# A nanobody against the transcriptional regulator TrmB

The target is the sugar-specific transcriptional regulator TrmB from Haloferacales, possibly a single domain of it.

Target sequence: MQQTVPTIEVPGELNSPAAKLVYLYLTTHDGASITDLQDGLEMKKISLYSILGTLSKRGFVRQDEERYHIAN

Starting nanobody, numbered sequentially along the chain: QVQLQESGGGLVQAGGSLRLSCAASGSTSGIEVTGWYRQAPGKEREFVAGIDSGGNTDYADSVKGRFTISRDNAKNTVYLQMNSLKPEDTAVYYCAVYVFYRSSSGGYKPSLINYWGQGTQVTVSS

In silico complex, binder last:
């Protein structure tokens, strides 16, 4: 459960440059697949899955099929 | 709007050290993350290390414990200290910055734009 989710600002509890980039990418694009994130941020899929898992668990991101979005 | 100038590459023997510098100029206030990437011949460019505006760092597994990223805000410069170098570290090293632009400019929604340096060659001989 999250305390707040700013629509255009990075949540303060994101303490990883990689997590910040994934979050910012999703805020500035209309959703993204794992491949979109890999290509856009030049990160390995295993790292992206770990980050997305954490962001989803903390309520910052939701997944619809193969695409990830900022949660409301 | 951001210019990057890398320096510090060169030829070094295995086990040696190098310190790369990435000096940023221009509209630097929006920089959220600075990263180092590398590309060896015939391979895709890969992430090496990153540092964010709050000072948090991240590293690729292949360089953890050997490389250290740091920042000097007074000089707008990010460093990559590379220790215990191995021949497989041979590559062109690029710095990149990721800049967050807020919507006030031009009325468009916020964007995340990256800028790249020209690269600096690191060669580690056995």
């Amino acid at each position: 459960m999250q305390q707040t989710v700013p629509t255009i600002e990075v949540p303060g509890e994101l303490n990883s440059p990689a997590a910040k980039l994934v979050y910012l990418y999703l805020t500035t694009h209309d959703g993204a697949s794992i491949t979109d994130l890999q290509d856009g941020l030049e990160m390995k899929k295993i790292s992206l899955y770990s980050i997305l898992g954490t962001l989803s668990k903390r309520g910052f991101v939701r997944q619809d099929e193969e695409r990830y979005h900022i949660a409301n | 709007q951001v210019q990057l100038q890398e320096s510090g590459g060169g030829l070094v023997q295995a086990g040696g050290s190098l310190r790369l510098s990435c000096a940023a100029s221009g509209s630097t206030s929006g920089i959220e993350v600075t990263g180092w990437y590398r590309q060896a011949p015939g391979k895709e460019r890969e992430f090496v290390a990153g540092i964010d505006s709050g000072g948090n760092t991240d590293y690729a597994d292949s360089v953890k414990g050997r490389f250290t990223i740091s920042r000097d805000n007074a000089k707008n410069t990010v460093y990559l200290q590379m220790n215990s170098l191995k021949p497989e570290d041979t590559a062109v090293y690029y710095c990149a910055v990721y800049v967050f632009y807020r919507s006030s400019s031009g009325g468009y929604k916020p964007s995340l734009i990256n800028y790249w340096g020209q690269g600096t060659q690191v060669t580690v001989s056995s």

Every structure and outcome here came from prediction, and none was measured.

## CDR2 and the far end of CDR3

The first variant made two swaps in the nanobody's CDR2, G50Y and N56D. G50 had only grazed target P17, while N56 lay against target N15. Computed binding went down. The variant could not be placed reliably on the target, so its contacts were unknown. A bulky ring or a new negative charge may have fitted poorly, and the starting sequence remained the working design.

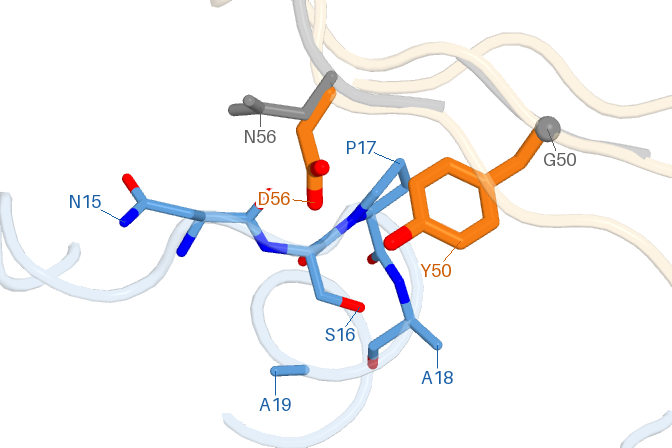
G50Y and N56D, laid onto the earlier pose near target N15, P17 and A18, with old side chains in gray, new ones in orange and target residues in blue. In every panel, a dashed line is a polar contact in that particular model; the discussion ignores those that don't recur across predictions.

In CDR3, P110D and L112M replaced residues that rested on target I8 and L24, respectively. The pair ranked worse and gave no dependable binding geometry. Aspartate removed proline's backbone constraint and put a charge where a hydrophobic contact had been, which made it the likelier culprit.

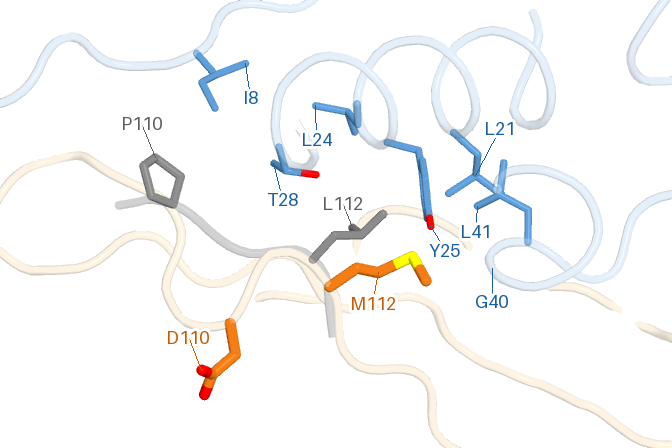
P110D and L112M with target I8, L24, Y25 and T28.

D52G and L112V shortened two side chains. D52 had touched target P17 and formed a salt bridge with target K20, and L112 had met target L24. This variant also ranked worse, with its placement uncertain. Glycine cannot pair with lysine, and valine has less reach than leucine, so either loss could have mattered.

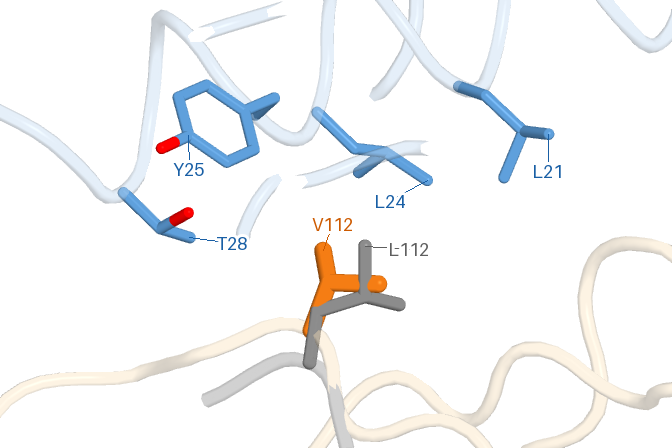
L112V beside target L21, L24, Y25 and T28.

Next came N56Y, at the contact with target N15, and P110T, at the contact with target I8. Computed binding fell, and no clear arrangement of the complex emerged. Tyrosine may have needed more room than asparagine, or threonine may have let CDR3 loosen.

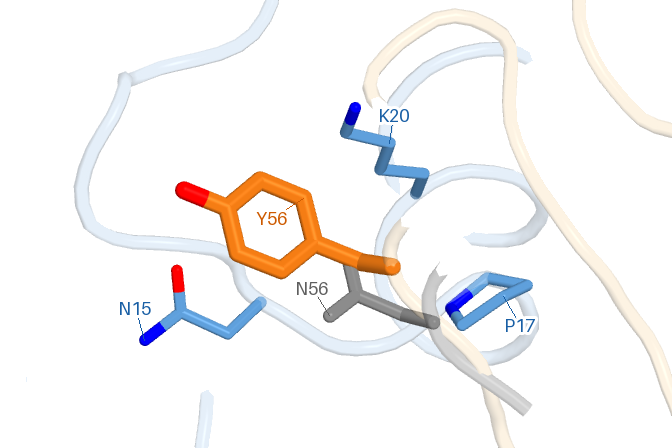
N56Y near target N15, P17 and K20.

G54N, N56Y and L112D were tried together. G54 had no consistent partner, N56 touched target N15, and L112 touched target L24. The ranking was worse, again without a trustworthy pose. Burying aspartate against leucine costs it its surrounding water and supplies no counter-charge, a plausible penalty whatever the CDR2 swaps did.

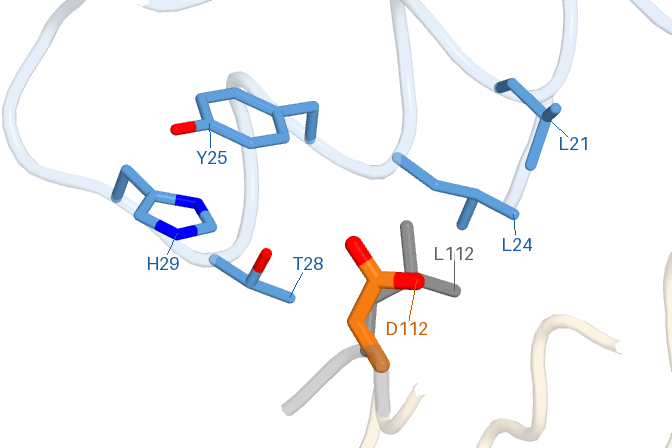
L112D, laid onto the earlier pose, among target L21, L24, Y25 and T28.

D52V and S53Y changed neighbors that both engaged target K20, D52 through its salt bridge and S53 through a hydrogen bond. Down went computed binding, and the nanobody's position became unclear. Valine cannot balance lysine's charge, and tyrosine holds its hydroxyl much farther out than serine, so the polar setting around K20 was probably disrupted.

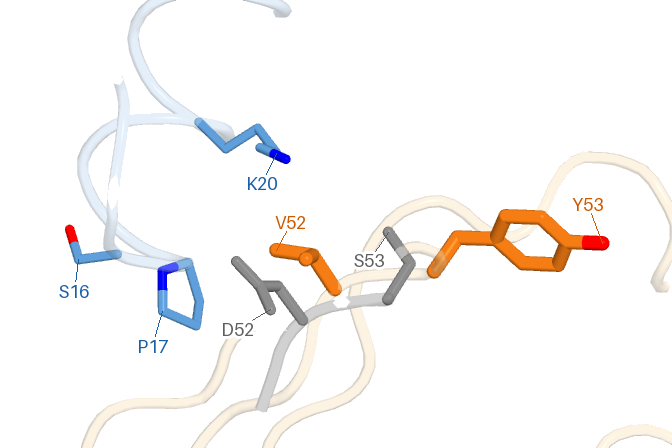
D52V and S53Y near target S16, P17 and K20.

## Around target P17, L21 and L24

G54T altered the CDR2 glycine that lacked a regular contact, and F100Y added a hydroxyl to the CDR3 ring lying on target L24 and T28. The variant ranked worse and yielded no reliable contacts. Glycine permits backbone angles that branched threonine resists, so the cost may have come from loop shape, although the hydroxyl could not be ruled out.

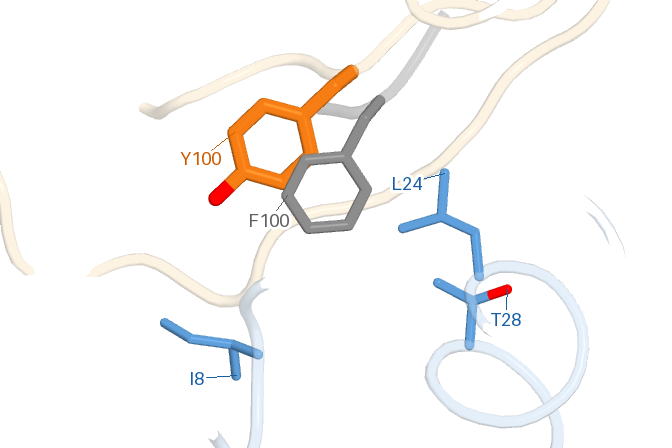
F100Y, laid onto the earlier pose, with target I8, L24 and T28.

V33P and D58P introduced prolines into CDR1 and CDR2. V33 had touched target P17 and L21, and D58 had also leaned on P17. Computed binding dropped, with no convincing pose. Proline restricts the backbone and lacks an amide hydrogen, so it may have distorted the strands supporting these loops.

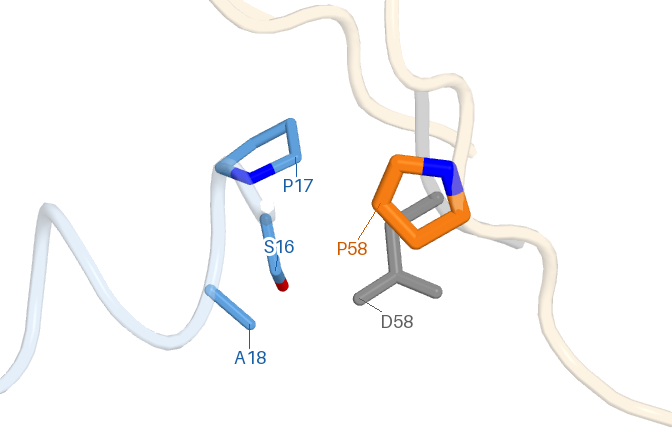
D58P, laid onto the earlier pose, near target S16, P17 and A18.

T57V replaced a CDR2 residue that just brushed target P17, while L112Y replaced the leucine against target L24. The result was a worse rank and an unresolved interface. A rigid ring may have suited position 112 less well than an aliphatic chain, but the loss of threonine's hydroxyl was an untested alternative.

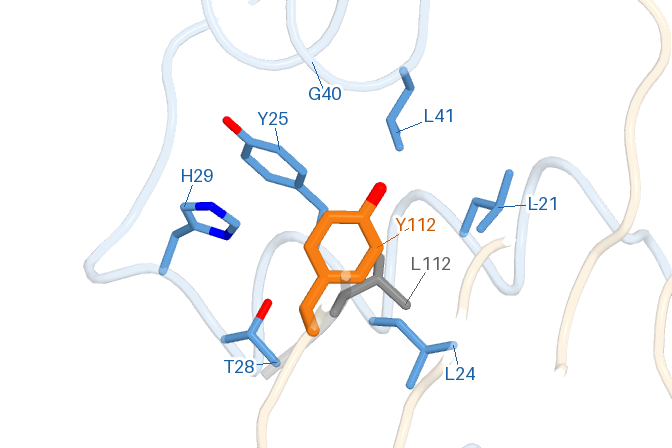
L112Y, laid onto the earlier pose, among target L21, L24, Y25 and L41.

N56G removed the side chain touching target N15, and Y98R exchanged the CDR3 ring on target L21 for arginine. Computed binding went down, leaving the docking uncertain. A leucine surface offers nothing to balance arginine's charge, and glycine may also have made CDR2 floppier.

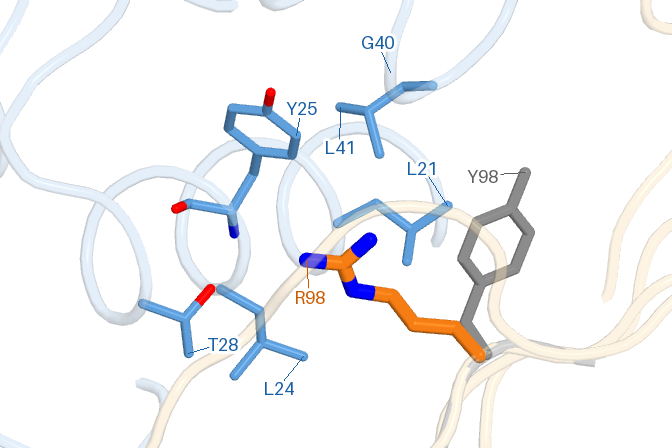
Y98R, laid onto the earlier pose, near target L21, Y25 and L41.

Another variant combined G54L, Y98R and F100L. G54 had no lasting contact, whereas Y98 covered target L21 and F100 covered target L24 and T28. It ranked worse, and its binding mode could not be established. Losing both rings probably stripped useful cover from the hydrophobic face of the target helix.

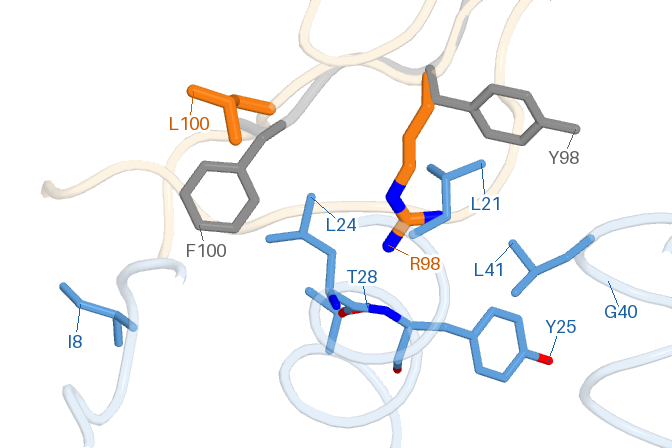
Y98R and F100L, laid onto the earlier pose, with target I8, L21, L24 and T28.

D58S and L112A trimmed the side chains touching target P17 and L24, respectively. Computed binding declined, and the complex had no well-defined pose. Both replacements offered less surface, and alanine in particular may have left a gap beside the helix.

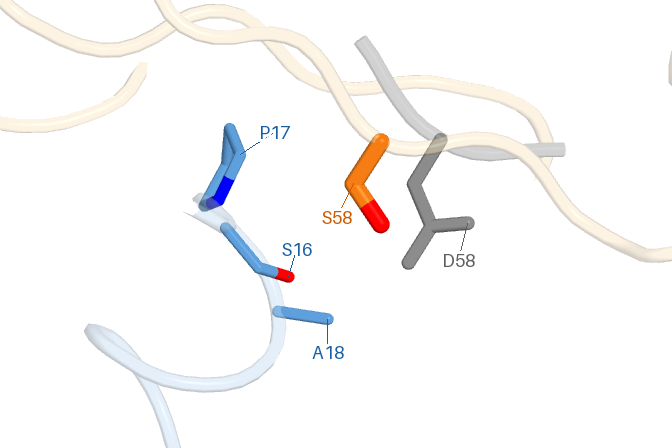
D58S beside target S16, P17 and A18.

V33I added a carbon to the residue against target P17 and L21, while N56S shortened the one against target N15. This pairing ranked worse, with no contacts firm enough to explain why. Every variant that changed N56 had ranked worse, hinting that asparagine was useful there, though each carried other swaps too.

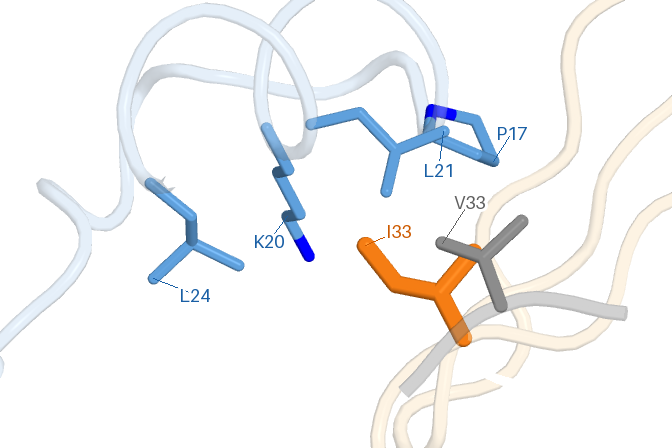
V33I near target P17, K20, L21 and L24.

## CDR1 and the neighboring loops

E32Q neutralized a CDR1 residue that formed a salt bridge with target K20 and touched target L24. With it came S111R, at a CDR3 position that skimmed target T28. Computed binding stayed about level, and the working design was unchanged. Q32 kept the L24 contact without the salt bridge, while R111 only brushed target T28 and H29. The bridge from position 32 therefore seemed dispensable, perhaps because D52 could still serve K20.

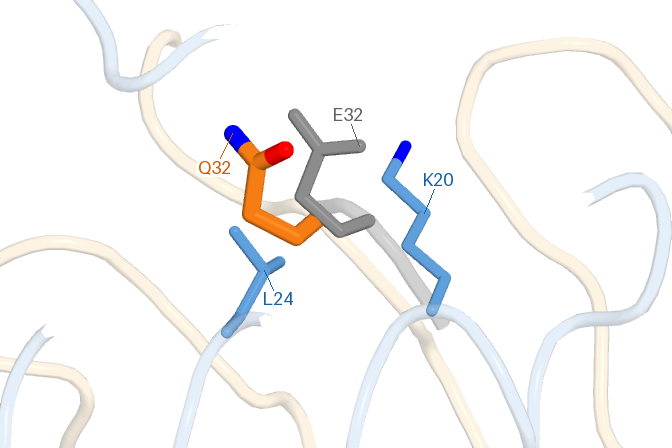
E32Q with target K20 and L24.

S29F, G50L and L112M changed all three CDRs. S29 had no stable partner, G50 was barely within reach of target P17, and L112 sat on target L24. Computed binding went up, and all three swaps entered the working design.

L50 now lay against target P17, A18 and L21, M112 reached target Y25 and T28, and F29 only grazed target V5. Nanobody E32 also came to rest against target K20, while D52 lost its close packing there. Leucine plausibly filled a hydrophobic space that glycine left empty and the earlier tyrosine may have overfilled. L112M had ranked worse alongside P110D, so its value could not be separated from that of its companions.

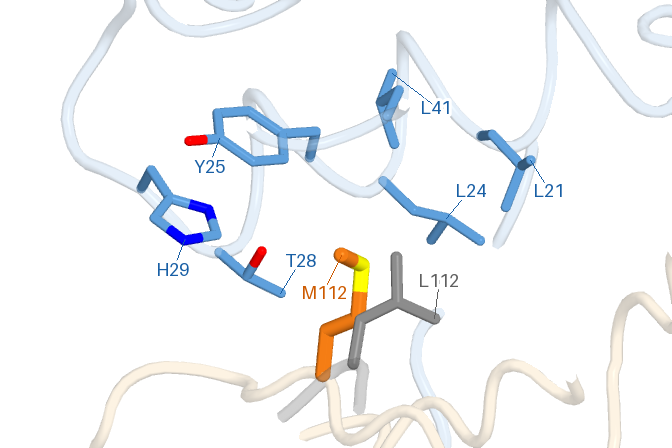
L112M among target L21, L24, Y25, T28 and H29.

## The CDR3 aromatics and position 33

Y98F and F100Y removed a hydroxyl from one ring and added one to another. In the working design, Y98 touched target L21, and F100 touched target I8, L21 and L24. The variant ranked better and became the working design.

F98 stayed on L21, while Y100 met target I8, L24 and T28. Nanobody E32 regained contact with L24, and D52 tucked against K20 again. Phenylalanine may have suited the nonpolar surroundings of position 98, with no hydroxyl to bury. F100Y had ranked worse together with G54T, so tyrosine at 100 may simply have been tolerated here.

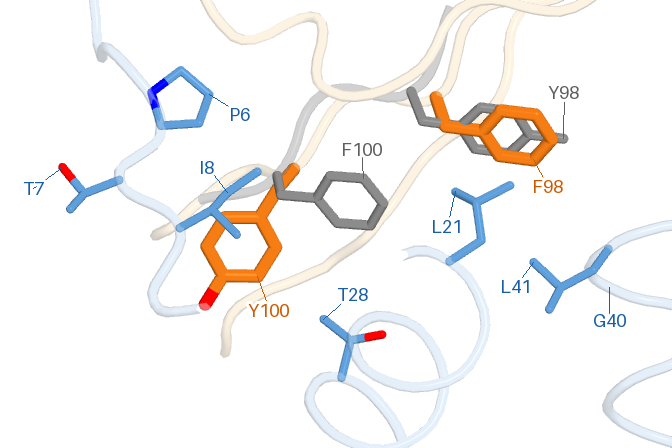
Y98F and F100Y with target I8, L21, T28 and L41.

V33I was then paired with Y100F, which restored the original ring. V33 had been touching target P17 and L21, and Y100 target I8, L24 and T28. Computed binding rose, and both swaps were kept.

I33 lay against target K20 and L21, and F100 against L21 and L24. Nanobody I31 gained contacts with target I8 and L24, and framework F47 with target M43. Meanwhile E32 left L24, M112 left L21, and D52 eased away from K20 while retaining its salt bridge. The hydrophobic side chains seemed to have settled into a better joint fit. Since V33I had ranked worse with N56S, any benefit from isoleucine probably depended on the residues around it.

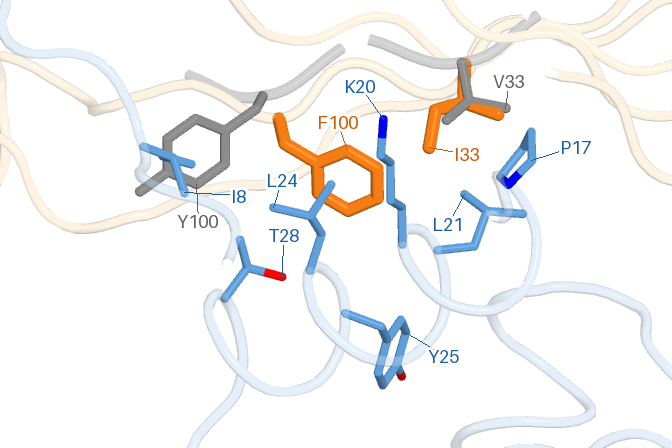
V33I and Y100F with target P17, K20, L21 and L24.

## What TrmB wants from a binder

That variant was the best overall. It carried S29F, V33I, G50L, Y98F and L112M, ranked far better than the start, and had a confidently predicted interface.

Final nanobody: QVQLQESGGGLVQAGGSLRLSCAASGSTFGIEITGWYRQAPGKEREFVALIDSGGNTDYADSVKGRFTISRDNAKNTVYLQMNSLKPEDTAVYYCAVFVFYRSSSGGYKPSMINYWGQGTQVTVSS

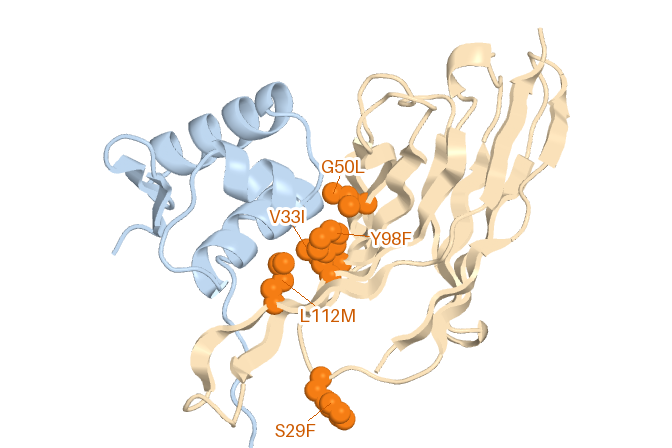
The whole final complex, with the target in pale blue, the nanobody in pale orange and side chains that differ from the start as orange spheres.

The predictions favored hydrophobic cover along the target helix from P17 to T28. On the nanobody, that meant aliphatic side chains at 31, 33 and 50, phenylalanines at 98 and 100 around target L21, and methionine at 112 reaching target Y25, T28 and H29. P110 rested on target T27 and T28.

Polar partners bordered this patch. Nanobody D52 paired with target K20, N56 met target N15 and P17, and D58 hydrogen-bonded to target S16 and the backbone of A18. R102 bonded to the backbone of target T7. The framework contributed too, with salt bridges from R45 to target E42 and from E46 to target K44.

The predictions disfavored variants with charge at 98, 110 or 112, small side chains at 112, tyrosine at 50 or 112, prolines at 33 and 58, or replacements of D52, G54 or N56. Because swaps always came in groups, these remain inferences about individual positions. The favored pattern was close nonpolar contact over target L21 and L24, with the polar rim and loop shapes preserved.